User: The surface this minibinder covers combines exposed aromatic side chains with lysines and arginines. The target is a polyhydroxyalkanoic acid system protein from Myxococcota.

Target: MKLEFPHSLPKAEARARLEALGEYLTNRHHIDVTWNGDRATFSGRFKKVVKIRGELSLGDGIARFEGDDPGFAWRGQAKKYIQRKLNEYLDANTPLDALPRG

Starting binder: NMFEEALEYILANKNKFSKKEKEIIVSTLRPIILSMVKSMKKELERKGDKSKKAKAMYKQLEVIEEIAKQDDDDPEDLAIVGLVLVILANQ

Folding the sequences together gives this model.
């Protein structure tokens, strides 16, 4: 499953915002998030049942997600969920300190 | 489909609900989801379809049931689960 999200933020600011998203996912959903440079790996179980694993990478003006296919039933909602979170956290009109961390 | 539309409304407005409204939404959705899962599982059992497709659907219904039984008061999680169930129901 692949998704690309263009954004208008400086890379360092996008990085900080996606760290907040990672904290939210850890605190809310118990998802393990590991950063290595401009790449983050996500691993865990949605609601303790549905295995999820993926990677988010930052480029200049773009965020890219690639993850395991969660299956036909979950694929659409997983893609929509990621899209909503990237839209929320990478919205230049939302201050960094206003972003939920869980 | 009014159920699907209601679930999408919950997702679109998840930050606009009070704590009490979230509790009402969860307490309303959980029994509906569990009832749909129970009905769909009984139908699959009655048909006795042993195809890979039927077995995969039954397994996904058990996943949804396990999630819906959890004591979680987050409408977003249940709305997601409900929309997945609608996808399964349309198979």
């Amino acid at each position: 499953m692949k998704l690309e999200f263009p954004h208008s933020l400086p890379k360092a600011e996008a990085r900080a915002r996606l760290e907040a998203l990672g904290e939210y996912l850890t605190n809310r959903h118990h998802i393990d998030v590991t950063w290595n440079g401009d790449r983050a790996t996500f691993s865990g179980r949605f609601k303790k049942v549905v295995k999820i694993r993926g990677e988010l990478s930052l480029g200049d003006g773009i965020a890219r997600f690639e993850g395991d296919d969660p299956g036909f039933a979950w694929r659409g909602q997983a893609k929509k969920y990621i899209q909503r979170k990237l839209n929320e956290y990478l919205d230049a009109n939302t201050p960094l300190d206003a972003l939920p961390r869980g | 489909n009014m159920f699907e539309e209601a679930l999408e409304y919950i997702l679109a407005n998840k930050n606009k609900f009070s704590k009490k409204e979230k509790e009402i939404i969860v307490s309303t959705l959980r029994p509906i989801i569990l009832s749909m899962v129970k009905s769909m599982k009984k139908e699959l059992e009655r048909k006795g379809d042993k195809s890979k497709k039927a077995k995969a659907m039954y397994k996904q219904l058990e996943v949804i049931e396990e999630i819906a039984k959890q004591d979680d008061d987050d409408p977003e999680d249940l709305a997601i689960v409900g929309l997945v169930l609608v996808i399964l129901a349309n198979q």

How do they meet?

Advisor: Mainly through binder helices 3 and 4, which lie against target F46, V49, F72, A73 and W74, while acidic binder residues face target R28 and K47. All structures and outcomes here are computed, not measured.

User: Binder loop residue D73 has no steady contact, while D77 in helix 4 pairs with target R28 and K47. Is D73N/D77E a help, a hindrance, or neither?

Advisor: A predicted help, and both mutations carry forward. N73 hydrogen-bonds to target K47, and E77 keeps both salt bridges while reaching target H29. Either could explain the gain.

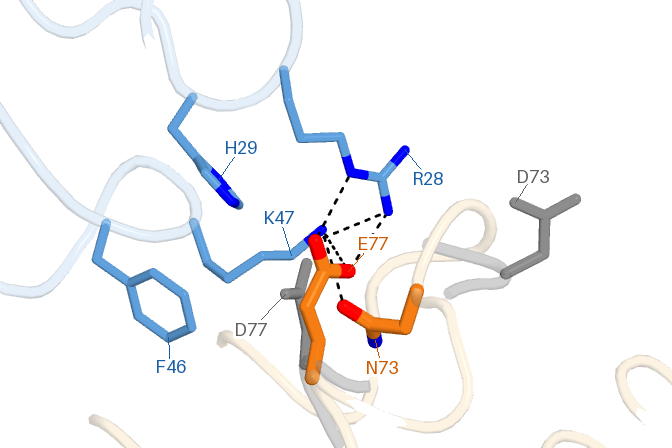
D73N/D77E by target R28, H29, F46 and K47, with old side chains gray, new ones orange and target residues blue. Dashes in these pictures mark polar contacts in a single prediction; a bond that most other predictions lack is treated as absent in the text.

User: V84 in helix 4 rests against target A73, W74 and Q77. Would you expect V84L to loosen the hold?

Advisor: Yes, the modelled hold loosens greatly. Leucine keeps target A73 and W74 but loses Q77, suggesting that its longer shape fits poorly.

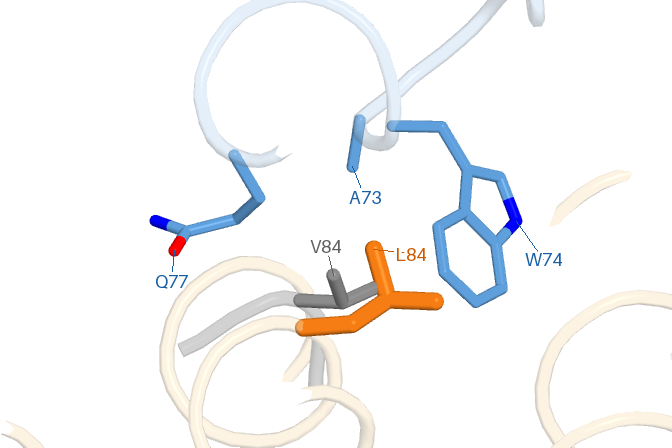
V84L beside target A73, W74 and Q77.

User: E76, also in helix 4, pairs with target R84 and K85. How does E76L/V84G affect the favourability of binding?

Advisor: It is predicted to fall steeply. L76 makes no lasting contact, and G84 only grazes target A73 and W74. Lost charge pairing and lost packing may both matter.

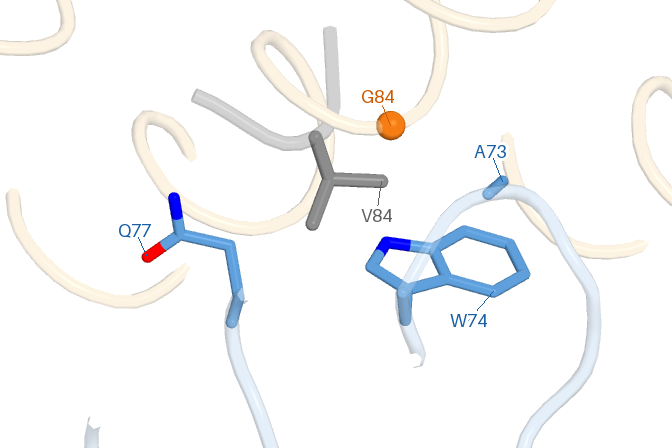
V84G beside target A73, W74 and Q77.

User: V63 in helix 3 touches target V49, and E77 reaches target R28, H29, F46 and K47. Does V63I/E77D enhance affinity over the best design so far?

Advisor: No, predicted affinity is diminished. I63 still meets target V49. D77 keeps its salt bridges but seems too short for target H29 and F46.

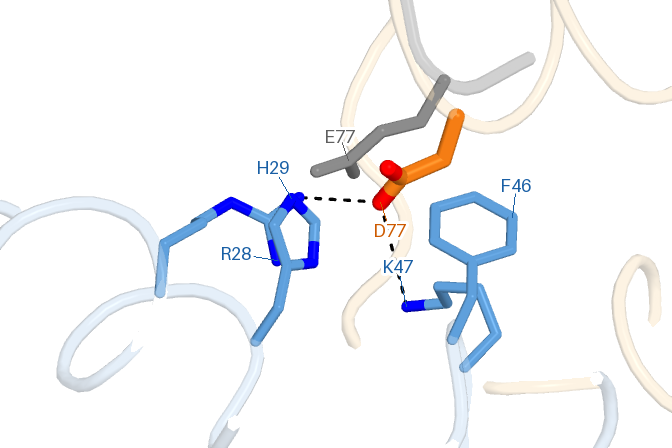
E77D with target R28, H29, F46 and K47.

User: The neighbouring binder I64 just brushes target W74. Would V63M/I64K mature affinity?

Advisor: No, it severely erodes computed affinity. M63 meets target V49 and K64 lies against target W74, where burying a charge may be costly.

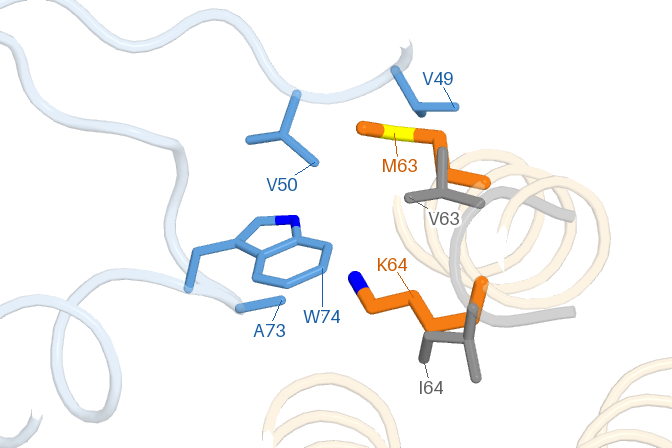
V63M/I64K near target V49, V50, A73 and W74.

User: The binder's terminal Q91 touches target F72. What is your verdict on Q91N?

Advisor: Neither help nor hindrance, by prediction. Asparagine keeps that contact, so length seems unimportant here. Q91 stays.

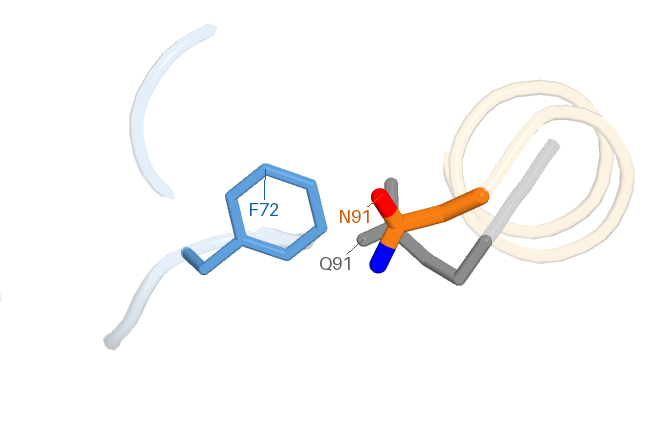
Q91N beside target F72.

User: L11 in helix 1 touches target R84, and loop residue Q70 hydrogen-bonds to target K47. Would L11F/Q70S loosen the hold?

Advisor: Yes, it is expected to loosen. F11 reaches target K80, Y81 and R84, but S70 lets go of target K47, which may outweigh the added packing.

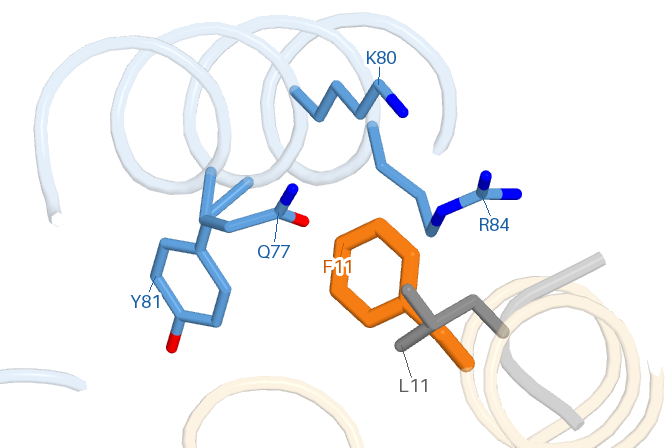
L11F near target Q77, K80, Y81 and R84.

User: Binder E77 pairs with target R28 and K47, and L88 in helix 4 touches target A73. What does E77W/L88A do to the favourability of binding?

Advisor: It drops sharply in the model. W77 hydrogen-bonds to target H29 and meets F46, K47 and Y81, but cannot form salt bridges, while A88 falls out of contact. Both losses plausibly contribute.

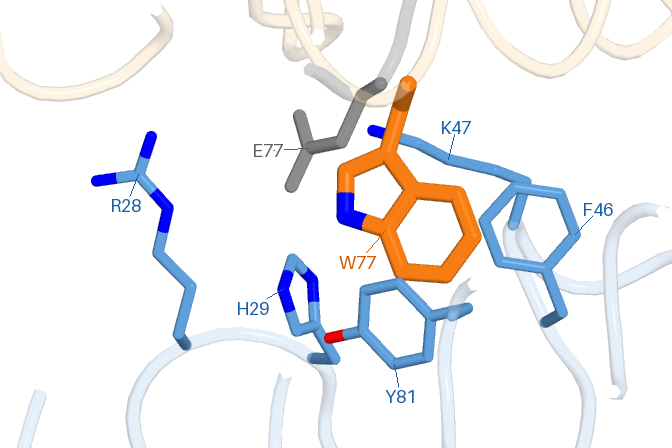
E77W among target R28, H29, F46, K47 and Y81.

User: M57 in helix 3 has no stable partner, while I87 in helix 4 touches target F72. Does the M57I/I87F mutant show enhanced affinity?

Advisor: Yes, predicted affinity is enhanced, and both are kept. Both new side chains meet target F72, F87 adds target A73, and binder A56 and Q60 close in too. Covering the target's ring more fully probably helps, although binder E77 loses its bridge to target R28.

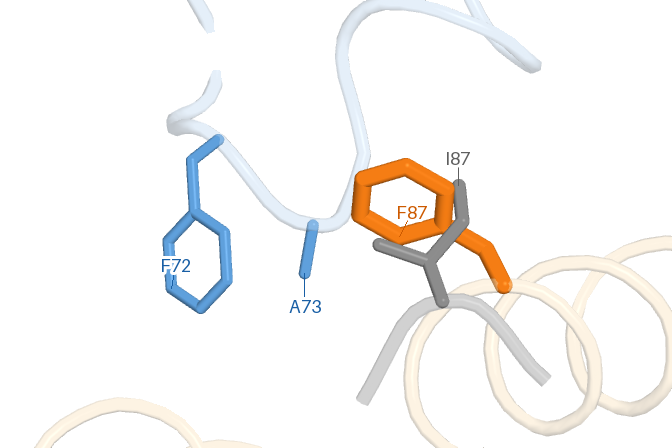
I87F beside target F72 and A73.

User: Binder L11 now only skims target Q77 and R84, and I80 in helix 4 lies against target Y81. Would L11S/I80Q count as affinity-maturing?

Advisor: No, modelled affinity erodes. S11 grazes target R84 and Q80 still meets target Y81, but polar side chains may cover these spots less favourably.

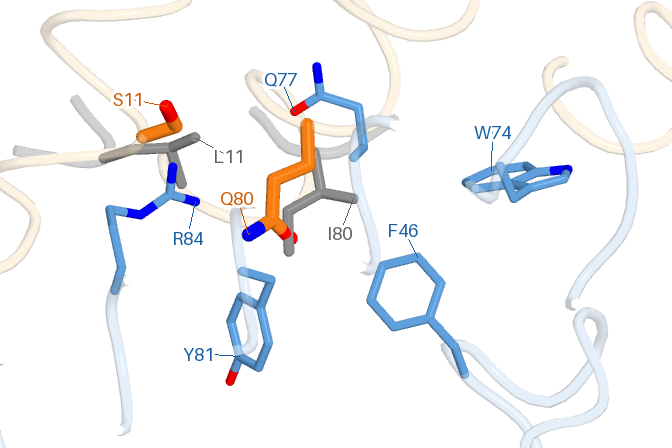
L11S/I80Q with target F46, W74, Q77, Y81 and R84.

User: A56 in helix 3 touches target F72, and V84 still meets target A73, W74 and Q77. Does A56S/V84A help or hinder?

Advisor: It is predicted to hinder. S56 keeps its contact, but A84 retains only target W74, probably underfilling the site.

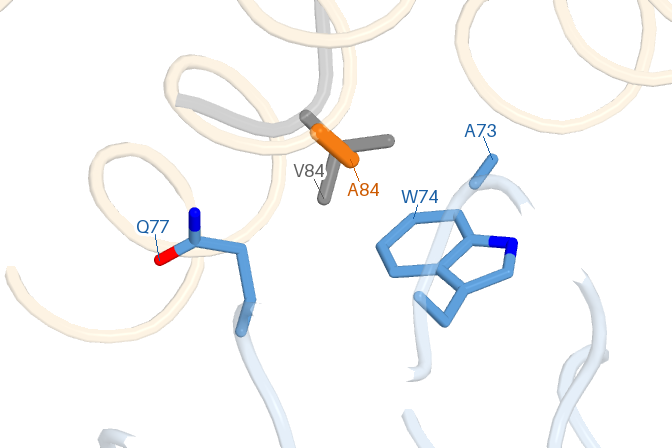
V84A beside target A73, W74 and Q77.

User: K14 in helix 1 pairs with target E88 and sits near target K85. Would you expect K14L to loosen the hold?

Advisor: No, the computed hold tightens, so L14 carries forward. Leucine makes no steady contact. Relieving repulsion between the lysines is apparently worth more than the salt bridge.

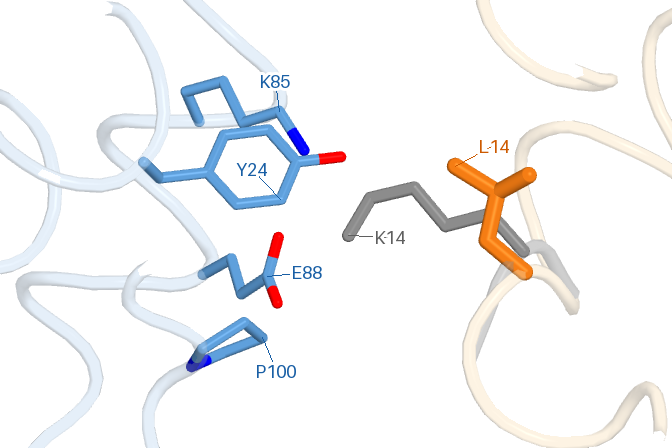
K14L near target Y24, K85, E88 and P100.

User: V81 in helix 4 sits against target F46 and W74. How does V81F affect the favourability of binding?

Advisor: The prediction is that it goes down. F81 keeps both partners, but binder I67 loses target W74 and binder Q60 loses target F72. The ring may displace its neighbours.

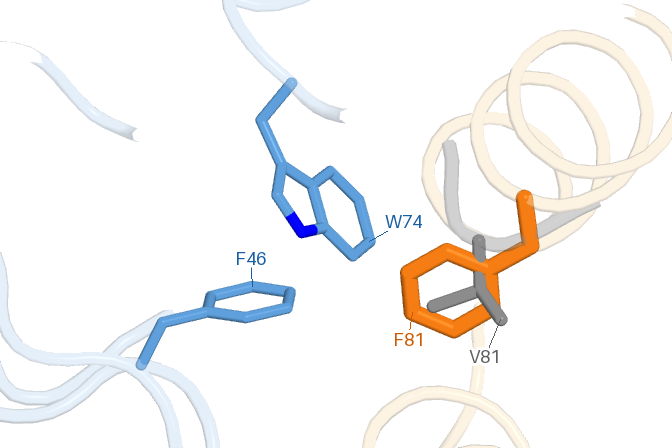
V81F beside target F46 and W74.

User: N15 in helix 1 brushes target E88 and P100, and I57 touches target F72. Does N15L/I57E improve on the best design so far?

Advisor: No, predicted affinity is comparable, and neither is kept. L15 settles against target P100 while E57 nearly leaves target F72, so the effects may cancel.

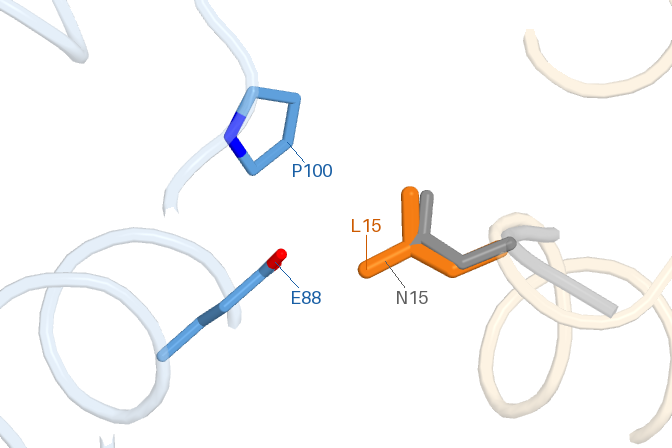
N15L near target E88 and P100.

User: Binder loop residue D72 pairs with target K47, and L88 now touches target F72. Would D72F/L88K mature affinity?

Advisor: No, expected affinity erodes. The new phenylalanine meets target K47 without a salt bridge. K88 hardly reaches target F72, which binder A56, I57 and Q60 also lose. Either disruption could be responsible.

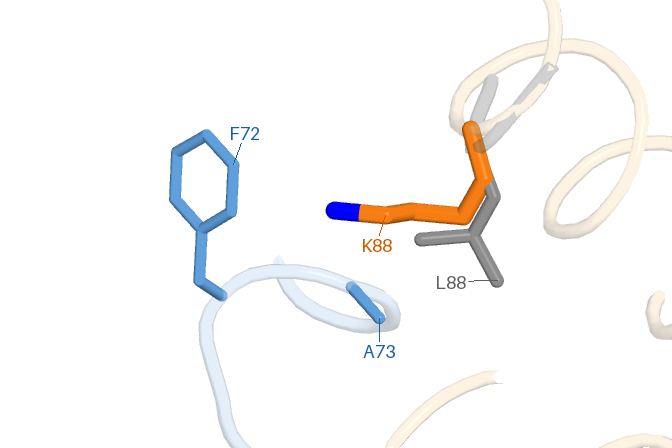
L88K near target F72 and A73.

User: With A56 on target F72 and V84 on target A73, W74 and Q77, what is your verdict on A56Y/V84W?

Advisor: A large predicted hindrance. Y56 hydrogen-bonds to the target backbone at F72 and A73, and W84 reaches target F46. Yet binder I57, Q60 and I67 lose aromatic contacts, suggesting that the bulk disturbs helix 3.

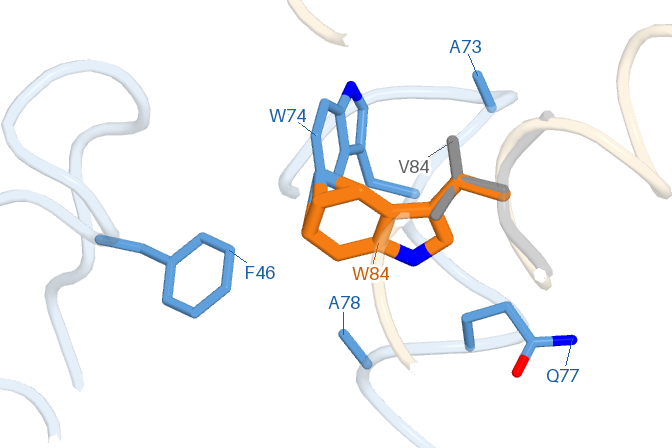
V84W among target F46, A73, W74, Q77 and A78.

User: I67 in helix 3 touches target K47, V49 and W74, and L88 meets target F72. Would I67R/L88A loosen the hold?

Advisor: Yes, greatly, in the model. A88 still meets target F72, but R67 loses target W74 and brings positive charge near target K47, a likely source of repulsion.

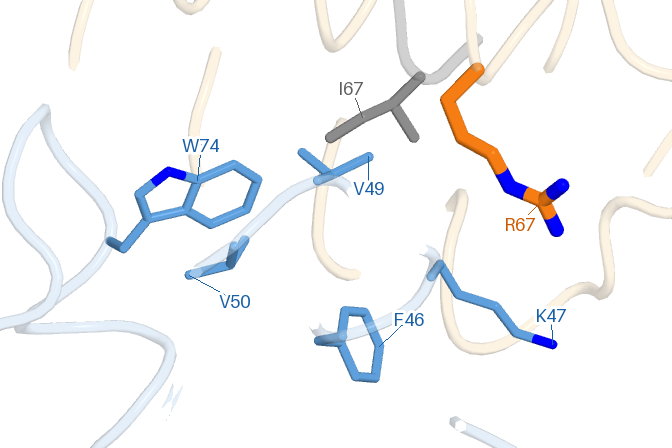
I67R among target F46, K47, V49, V50 and W74.

User: E66 in helix 3 touches target V49, and L83 in helix 4 touches target Q77. How does E66D/L83N affect the favourability of binding?

Advisor: It is predicted to be about the same, and neither is kept. D66 loses its contact, while N83 adds a possibly compensating hydrogen bond to target Q77.

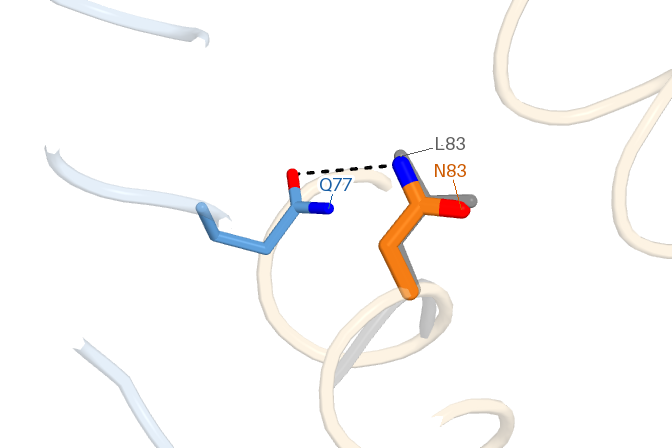
L83N beside target Q77.

User: Which design ranks highest, and what does this target want?

Advisor: The design carrying K14L/M57I/D73N/D77E/I87F, which is predicted to bind far better than the start, with a confidently modelled interface.

Final binder: NMFEEALEYILANLNKFSKKEKEIIVSTLRPIILSMVKSMKKELERKGDKSKKAKAIYKQLEVIEEIAKQDDNDPEELAIVGLVLVFLANQ

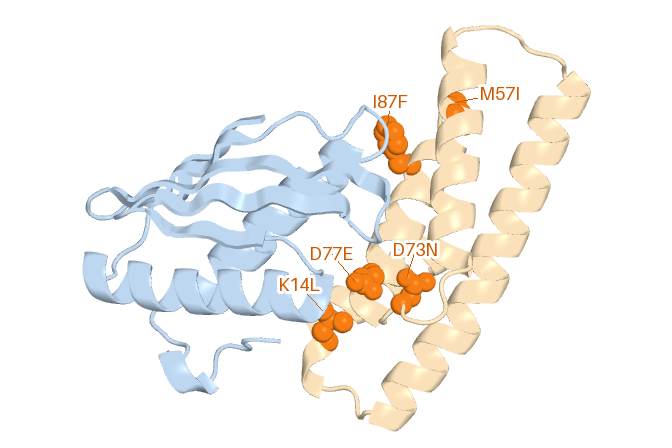
The final complex, with the target pale blue, the binder pale orange and side chains that differ from the start as orange spheres.

The predictions favor a closely fitted hydrophobic centre, with binder I64, I67, V81 and V84 around target W74. Valine beats phenylalanine at 81 and leucine at 84, and every mutant altering 84 ranks lower. Alongside, they favor nonpolar cover for target F72 from binder A56, I57, F87 and L88, and for target Y81 from binder I80.

Around target K47, they favor hydrogen bonds from binder Q70 and N73 and negative charge from binder D72 and E77. They disfavor lysine at binder 14, extra bulk in the centre, and positive charge at binder 64, 67 or 88. The preferences at 14, 81 and 84 rest on single mutations, while the others come from paired changes and are less certain.